The target is arsenate reductase from Saprolegniaceae.

Target sequence: MPATLYQNPLCNKCCTAKAMLLKYNEERPDESKLDYQVFEYLHVSWTREMLEDILAKIVPGEKSPSPLVMMRKIESEFTDLGLDKLDPVADRLRLLDAMIAHPILIERPIFIVDDKAVVARPADRIFELLS

Starting antibody Fv, numbered sequentially along each chain: VH: EVKLHQSGAELVNPGASVKISCKAPGYSIKGILLEWVKQRPGHGLEWIGEISPEVGLPNYNEKFKDKATFTADTSSNTAYMQLSSLTSDDSAVYYCAKGSSEYWGQGTTVTVSS VL: DIELTQSPSSMYASLGERVTITCKASQDVSDDLNWFQQKPGKSPKTLIYHLDELIDGVPSRFSGSGSGQDYSLIISSLEFEDMGIYYCLQDKGFPFTFGGGTKLELK

Modelled complex:
């Protein structure tokens, strides 16, 4: 199954992670190369199911991981939409829906391999999924 | 927590080279992004660059691209920075650090004799 | 390069006092702003990563805040072991750059 990198090419940490993945494959025999896809996360049509799947992979074994673990709280949309005042348990679905409506609220880069995912900040967190 | 251990102080002649080592005892350097930093009194802290030892991918500050060379030897779990063509301006304390400077080595003092 | 300007360059403060150290960036660095403490003769010690995330073992009296170009490190109640030099670091853009430091001394 292909791994996935959600990124913004204008983000330095995304550029570093992408460069490390490219070089990682160059140093491996063809049968050992990581099969991966790169998506610009601002152009993805996000769904609750997609976000829930990522959350389960970031925080494995947790029943209802907080959406905040994958959100960019520094964006003006976070405060302008009042998300900073929400209870991440009681208002969970509202946080998910905010990311669907405003993908800029999703933190990047996100790297996914099989049943695991990381927010790669710093970028070397991708190696948590490769070893 | 990751601990970084650097090689000892160096006293060197102008024009020589020096190679500073950085180890992570009990932890693999293959899984980290390693930063190198220079500190001089009156010039503050300067980022020299970074290397991913797993893939051997260096990224240098343009200011240091002709001065510093990063390498890693994964069999000895050791990263290196070589400084070449030393001058008195290269006299400084040099640090290795993990990630975006999350944890720092103890520093290596390089003194270039005049 | 992104320039970081720290204020003040040095200061005196009393035990128990609230201390604020500022870092001004020449351009937007978002939440890619970090803070370090360095004591004489020692290596730097990271206090805050990614704007406001305290490193494990750092006392809760330390906090970070800011956005855009204006950032602050706050010590809510100064303790004796807090003496030293404080630096900000941006890791938004290459090359990574440091502030000039703020020396904090007991009054």
């Amino acid at each position: 199954m292909p791994a996935t990198l959600y990124q913004n090419p204008l983000c330095n940490k995304c550029c570093t992670a992408k460069a490390m993945l490219l070089k990682y494959n160059e140093e491996r025999p063809d049968e050992s190369k990581l099969d991966y896809q790169v998506f610009e996360y601002l152009h993805v049509s996000w769904t609750r199911e997609m976000l829930e799947d990522i959350l389960a992979k970031i925080v494995p074994g947790e029943k209802s991981p907080s959406p905040l673990v994958m959100m960019r709280k520094i964006e003006s949309e976070f405060t302008d939409l009042g998300l900073d005042k929400l209870d991440p348990v009681a208002d969970r679905l509202r946080l998910l829906d905010a990311m669907i409506a405003h993908p800029i609220l999703i933190e990047r880069p996100i790297f996914i391999v099989d049943d695991k995912a990381v927010v790669a900040r710093p970028a070397d967190r991708i190696f948590e999924l490769l070893s | 927590e990751v601990k970084l251990h650097q090689s000892g102080a160096e006293l060197v002649n102008p024009g020589a080279s020096v190679k500073i080592s950085c180890k992570a005892p009990g932890y693999s350097i293959k899984g980290i992004l390693l930063e190198w930093v220079k500190q001089r009194p009156g010039h503050g802290l300067e980022w020299i660059g970074e290397i991913s030892p797993e893939v051997g991918l260096p990224n240098y500050n343009e200011k240091f691209k002709d001065k510093a060379t990063f390498t890693a030897d994964t069999s000895s779990n050791t990263a290196y920075m070589q400084l070449s063509s030393l001058t008195s301006d290269d006299s400084a304390v040099y640090y290795c650090a993990k990630g975006s400077s999350e944890y720092w080595g103890q520093g290596t003092t390089v003194t270039v004799s005049s | 390069d992104i320039e970081l300007t720290q204020s003040p360059s040095s200061m005196y403060a009393s035990l128990g006092e609230r201390v604020t150290i500022t870092c001004k960036a020449s351009q937007d660095v978002s939440d890619d702003l970090n803070w370090f403490q360095q004591k004489p003769g020692k290596s730097p010690k990271t206090l805050i990563y990614h704007l406001d995330e305290l490193i494990d073992g750092v006392p809760s009296r330390f906090s970070g805040s800011g956005s855009g170009q204006d950032y602050s490190l706050i010590i809510s109640s100064l303790e004796f072991e807090d003496m030293g030099i404080y630096y900000c670091l941006q890791d938004k853009g290459f090359p990574f750059t440091f502030g000039g430091g703020t020396k904090l001394e007991l009054k």

All structures and binding outcomes here come from computation, and none has been measured.

## Mutant 1: VL E53K

How does VL E53K compare with the starting design? It is predicted to bind far worse, so the start remains the working design. VL Glu53, in CDR-L2, has no steady target contact, and the lysine mutant cannot be placed confidently. No lost contact explains this. VL faces several basic target residues, so turning a negative charge positive may cause repulsion at a distance.

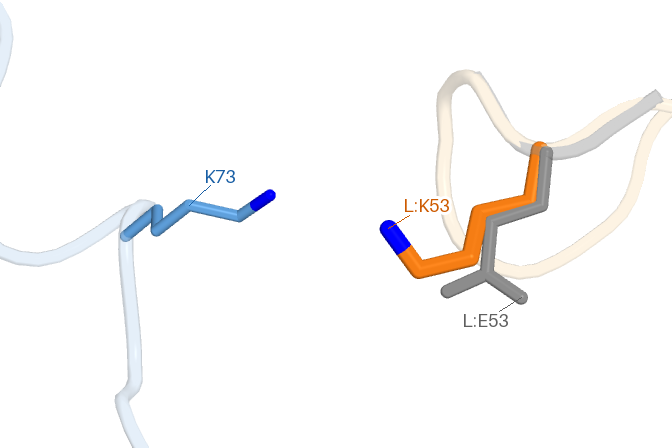
VL E53K, laid onto the earlier pose, is shown with target Lys73 (old side chain gray, new one orange, target blue). Only one of the repeated predictions is pictured each time, with dashes for its possible hydrogen bonds; only those that persist from model to model count as bonds in the text.

## Mutant 2: VH I32N + VH S52D + VL D32K

How would binding shift with these mutations? It would likely weaken sharply, and no reliable pose emerges. Beforehand, VH Ile32 grazes target Asp124, VH Ser52 rests against target Met20, and VL Asp32 forms salt bridges with target Lys13 and Arg121. Putting lysine between two positive side chains is the obvious suspect, although the VH mutations could contribute.

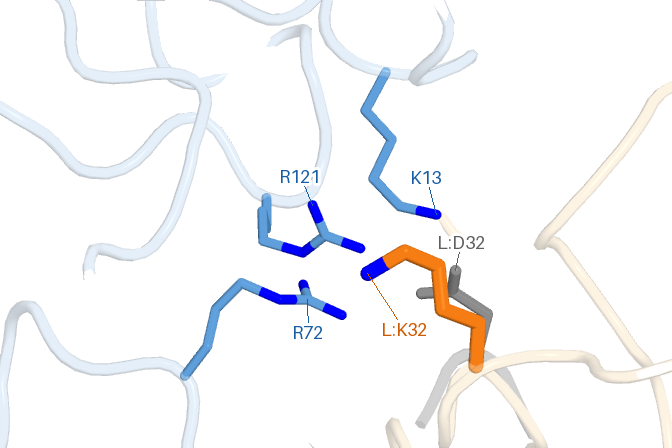
VL D32K, laid onto the earlier pose, is shown with target Lys13, Arg72 and Arg121.

## Mutant 3: VH K30R + VL D31E + VL D91S

Is this mutant at least as good as the working design? No, it is predicted to fall far short, with no dependable pose. Two mutations conserve charge: VH Lys30 only brushes target Phe127, while VL Asp31 lies against target Ile74, near the like-charged Glu107. The third removes the carboxylate that pairs VL Asp91 with target Lys13, plausibly the costliest change, though it is not tested alone.

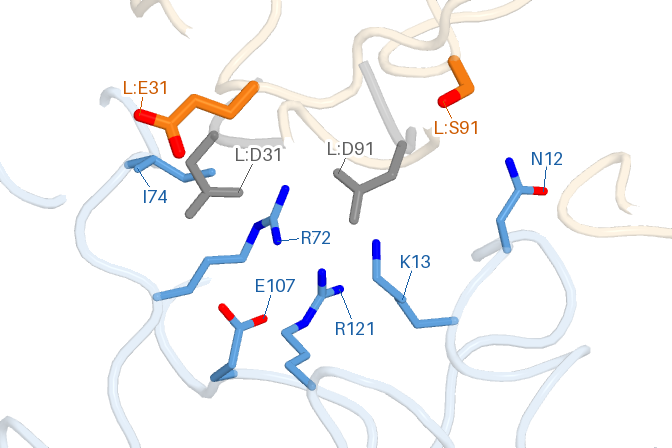
VL D31E + VL D91S are shown with target Asn12, Lys13, Arg72, Ile74, Glu107 and Arg121.

## Mutant 4: VH V55L + VH L57I + VL F94K

Does this mutant hold the target as well as before? No, its modelled hold is much weaker and its position uncertain. In the working design, VH Val55 meets target Lys23 and Tyr24, VH Leu57 meets target Ala19, and VL Phe94 covers target Asn12. Reshaping the CDR-H2 side chains could spoil their fit, or the new lysine could be unwelcome near target Lys13.

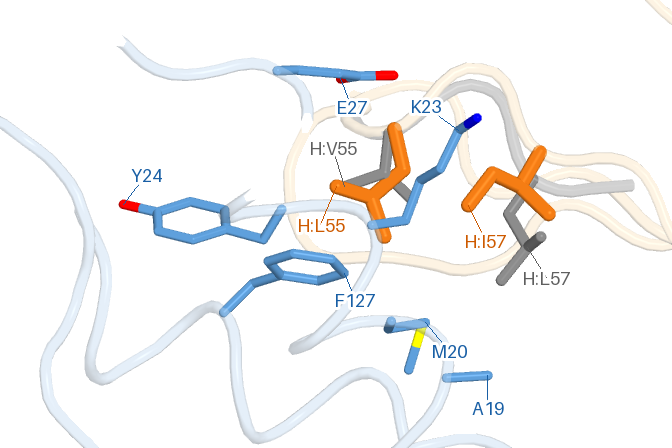
VH V55L + VH L57I, laid onto the earlier pose, are shown with target Ala19, Met20, Lys23, Tyr24, Glu27 and Phe127.

## Mutant 5: VH G31K + VH L57Y + VL G93E

How do these mutations measure up? The mutant is predicted to outperform the start by a wide margin and becomes the working design. VH Tyr57 keeps leucine's contact with target Ala19 and also reaches Lys23. VH Lys31, like the glycine, only skims target Asp124 and Phe127. VL Glu93 gives up a faint contact with target Asn12, and VL Lys92 loses its backbone hydrogen bond there. Broader packing may help, as may placing each new charge near opposite target charges, but no mutation can take sole credit.

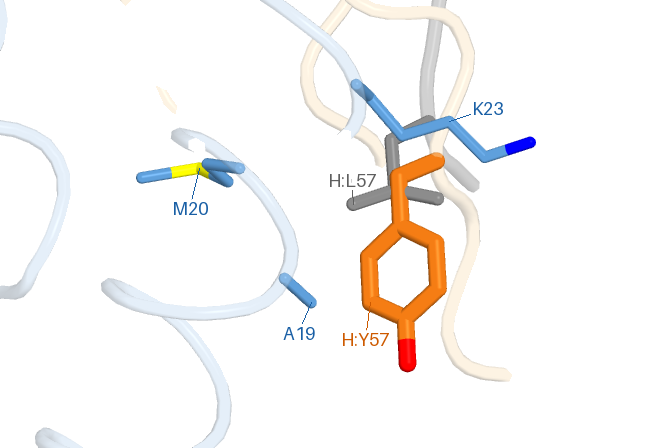
VH L57Y is shown with target Ala19, Met20 and Lys23.

## Mutant 6: VH L33F + VH G56N + VH S100A

What happens to binding with these three? It probably weakens, so they are dropped. VH Phe33 keeps leucine's packing and backbone hydrogen bond with target Asp124 and adds Thr16, Met20, Ala123 and Phe127. VH position 56 stays out of contact, and VH Ala100 touches target Pro122 as serine does. However, VH Ser52 leaves target Met20, and VH Tyr57 shifts from target Ala19 to Met20. The ring may crowd CDR-H2, or that loop may need its flexible glycine.

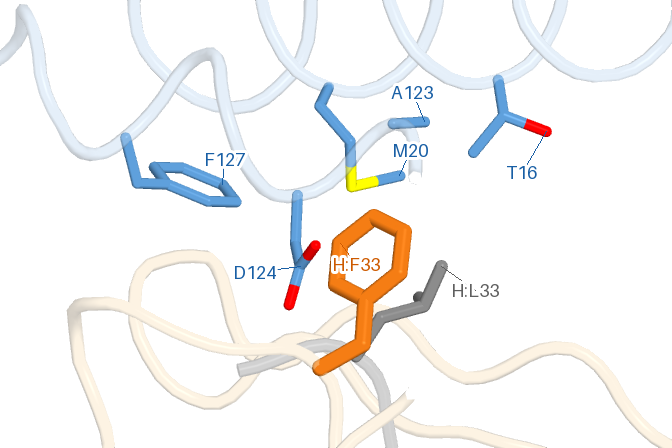
VH L33F is shown with target Thr16, Met20, Ala123, Asp124 and Phe127.

## Mutant 7: VL D32N

Does VL D32N meet the standard of the working design? No, predicted binding is far poorer. Asparagine has nearly the shape of aspartate and still reaches target Lys13 and Arg121, but hydrogen bonds replace the salt bridges. VL Asp31 and His50 pick up contacts with target Arg121, while VL Phe94 loses target Asn12. This single mutation suggests that the negative charge itself matters, consistent with mutant 2.

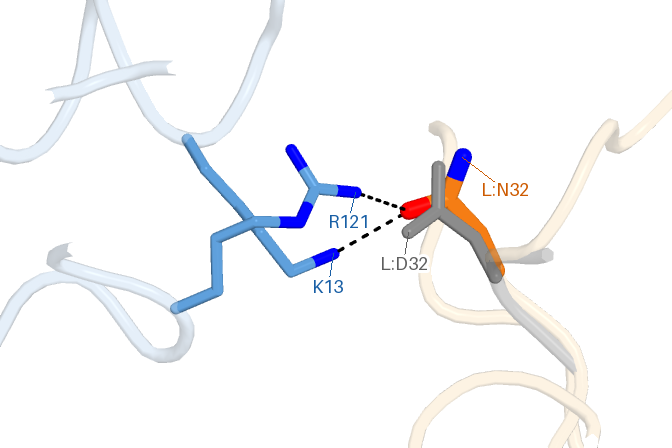
VL D32N is shown with target Lys13 and Arg121.

## Mutant 8: VL Y49L

Is the target held as firmly after VL Y49L? No, the computed hold is much looser, and no convincing pose is found. VL Tyr49 is a framework residue, yet it lies against target Arg121 and Pro122. A flat aromatic ring suits both arginine and proline, and the shorter, branched leucine probably cannot supply that surface.

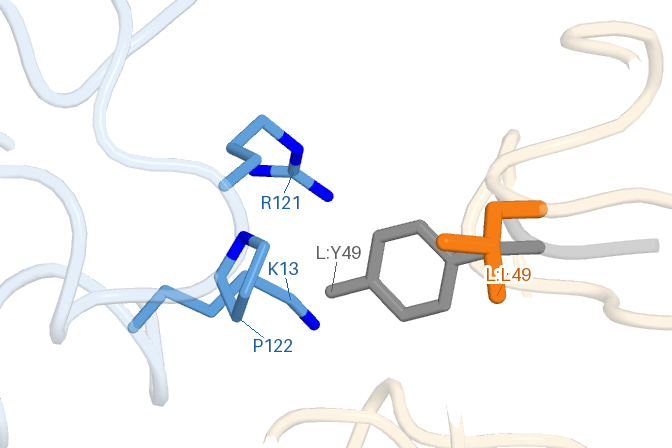
VL Y49L is shown with target Lys13, Arg121 and Pro122.

## Mutant 9: VH Y57D + VH N59S + VL D91N

How does this combination fare against the working design? It is expected to underperform badly. VH Asp57 loses tyrosine's packing on target Ala19 and Lys23, and VH Ser59 loses a slight touch on target Thr16. VL Asn91 retains the backbone hydrogen bond to target Lys13 but not the salt bridge. New contacts elsewhere, including VL Asp31 with target Arg121, apparently cannot compensate. Lost packing and lost charge are both plausible causes.

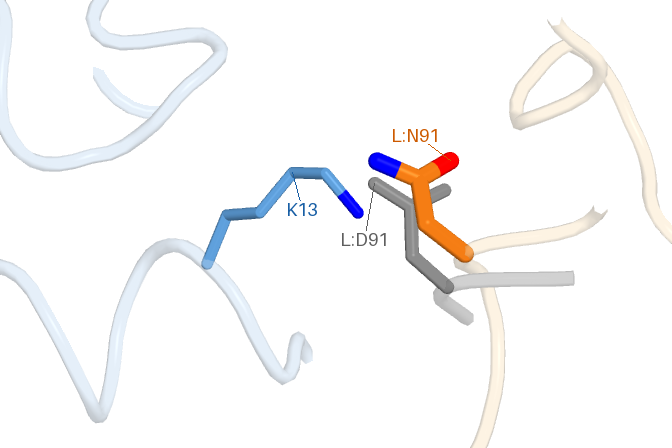
VL D91N is shown with target Lys13.

## Mutant 10: VH E54R

Which way would VH E54R move binding? It would probably strengthen it, and this becomes the working design. VH Glu54 rests on target Phe127. Arginine keeps that contact, extends to target Leu130 and hydrogen-bonds to the backbone of Ser131, while VH Ser52 also gains target Phe127. A long, positive hydrogen-bond donor seems to suit the end of the target chain better than an acid does.

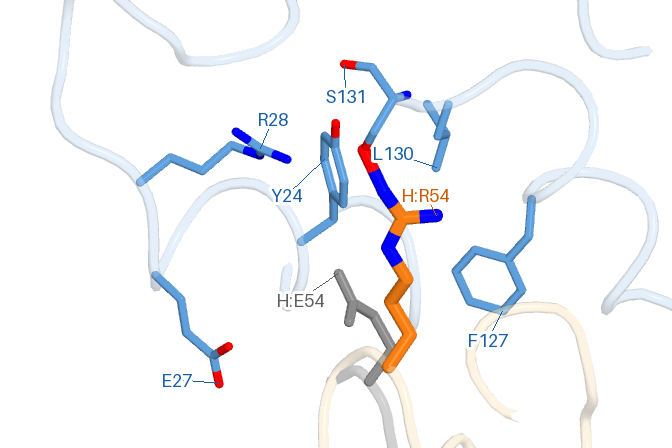
VH E54R is shown with target Tyr24, Glu27, Arg28, Phe127, Leu130 and Ser131.

## Mutant 11: VL L51V

Does VL L51V at least match the working design? No, it is predicted to fall well below it. Valine sits more fully against target Ile74, which leucine only grazes. Yet VL Ser30 loses its hydrogen bond to target Arg72, and VH Arg54 loses target Leu130. Branching next to the backbone may disturb the neighbouring loops, but these small contact changes hardly explain so large a drop.

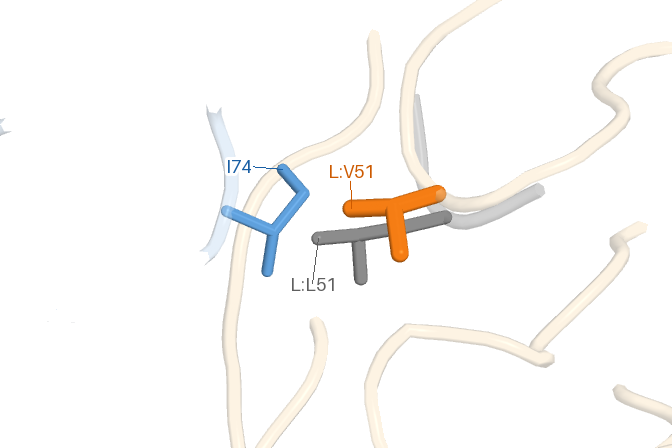
VL L51V is shown with target Ile74.

## Mutant 12: VH G99S

Does the binder keep its grip with VH G99S? Yes, the modelled grip improves, and the mutation joins the working design. VH Gly99, in CDR-H3, only brushes target Pro122 and Asp124, whereas serine hydrogen-bonds to Asp124. A small donor beside this carboxylate appears to outweigh the contacts lost between VH Ser52 and target Phe127 and between VH Arg54 and target Leu130.

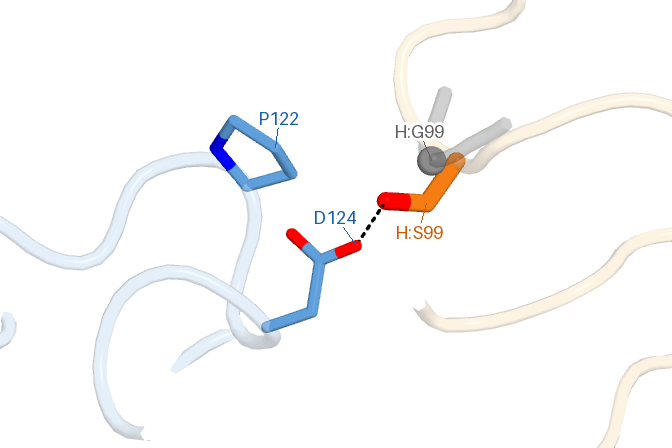
VH G99S is shown with target Pro122 and Asp124.

## Mutant 13: VH Y57L + VH E102N + VL I55V

Where does this mutant stand against the working design? It probably outperforms it, and all three mutations are carried forward. The restored VH Leu57 covers target Met20 as well as Ala19 and Lys23. Neither VH position 102 nor VL position 55 makes steady contact before or after, so any effect there is presumably indirect. Leucine's share is unknown, but the gain in mutant 5 evidently does not make tyrosine indispensable.

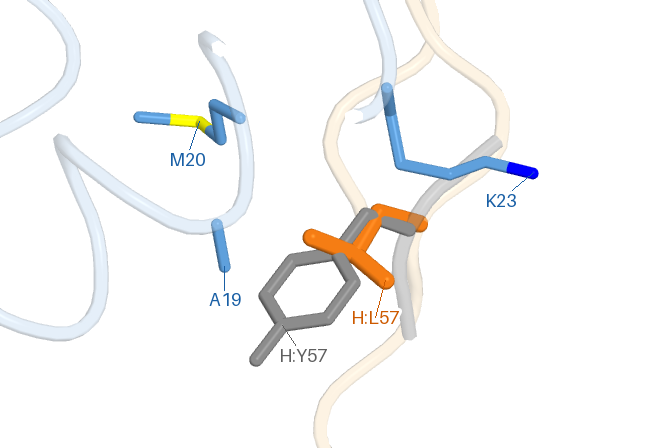
VH Y57L is shown with target Ala19, Met20 and Lys23.

## Mutant 14: VH I32F + VH P58I + VL K92D

How would binding respond to this set? It would likely weaken greatly. VH Phe32 still grazes target Asp124 but no longer Phe127, VH position 58 remains out of contact, and VL position 92 still just reaches target Asn12. The losses lie mainly elsewhere: VH Ser52 leaves target Met20, VH Arg54 leaves target Tyr24, and VL Ser30 stops bonding to target Arg72. The replaced residues may support loop shape.

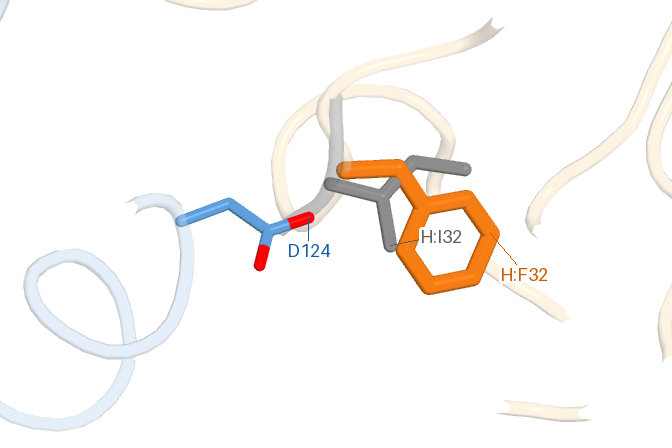
VH I32F is shown with target Asp124.

## Mutant 15: VH L33F + VH N59D + VL F94R

Does this mutant clear the bar set by the working design? No, it is predicted to fall short. VH Phe33 again spreads across the target, while VH Ser52 and Val55 lose target Met20 and VH Leu57 loses target Ala19. VH Asp59 no longer brushes target Thr16, and VL Arg94 trades packing on target Asn12 for a hydrogen bond to Thr16. The echo of mutant 6 suggests that the ring displaces its neighbours, though neither mutant isolates it.

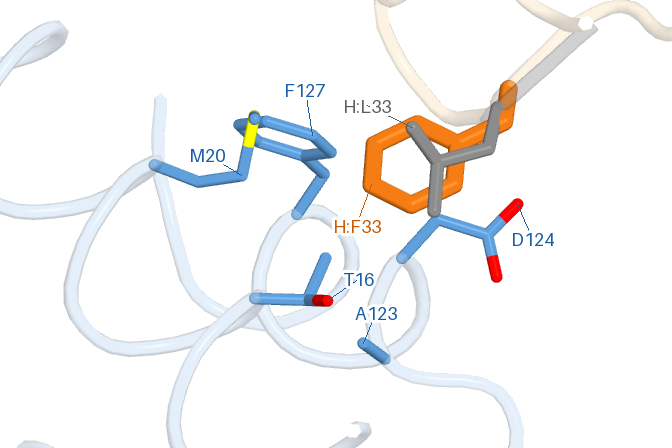
VH L33F is shown with target Thr16, Met20, Ala123, Asp124 and Phe127.

## Mutant 16: VH R54K

Does the binder hold on as well with VH R54K? Yes, about equally well in the prediction, and the working design keeps arginine. Lysine preserves the packing on target Tyr24 and Phe127 and the hydrogen bond to the Ser131 backbone. It avoids arginine's close approach to the like-charged target Arg28, with no evident benefit. Either long basic side chain seems to serve.

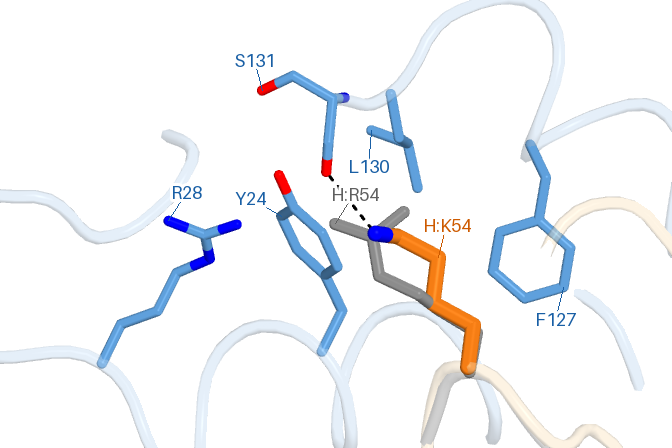
VH R54K is shown with target Tyr24, Arg28, Phe127, Leu130 and Ser131.

## The final design and what the target wants

The best design overall is mutant 13, which has a confidently modelled interface and is predicted to bind far better than the start. It carries VH G31K + VH E54R + VH G99S + VH E102N + VL G93E + VL I55V.

Final sequence: VH: EVKLHQSGAELVNPGASVKISCKAPGYSIKKILLEWVKQRPGHGLEWIGEISPRVGLPNYNEKFKDKATFTADTSSNTAYMQLSSLTSDDSAVYYCAKSSSNYWGQGTTVTVSS VL: DIELTQSPSSMYASLGERVTITCKASQDVSDDLNWFQQKPGKSPKTLIYHLDELVDGVPSRFSGSGSGQDYSLIISSLEFEDMGIYYCLQDKEFPFTFGGGTKLELK

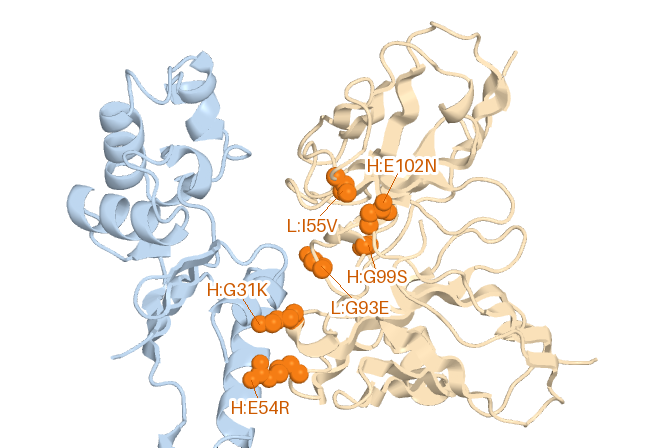
The final complex shows the target in pale blue and the binder in pale orange, with side chains that differ from the start as orange spheres.

On VL, the predictions favor acids facing the target's basic residues: Asp32 against target Lys13 and Arg121 and, less certainly, Asp91 against target Lys13. VL Ser30 and Asp31 engage target Arg72, while the aromatic VL Tyr49 covers target Pro122 and VL Phe94 and Phe96 meet target Asn12.

On VH, they favor medium-sized hydrophobic side chains, Leu33, Val55 and Leu57, around target Met20, and arginine or lysine at 54, reaching target Phe127 and Ser131. Target Asp124 takes a backbone hydrogen bond from VH Leu33 and a salt bridge from VH Lys98. Serine is preferred to glycine at VH 99, although its hydrogen bond is not among the final model's main contacts.

The predictions argue against removing the negative charge at VL 32, reversing it at VL 53, or shrinking VL Tyr49 to leucine or VL Leu51 to valine. More tentatively, they disfavor phenylalanine at VH 33 and a basic residue at VL 94. Extra contacts at one position are no guarantee of better predicted binding, especially when neighbouring residues lose theirs.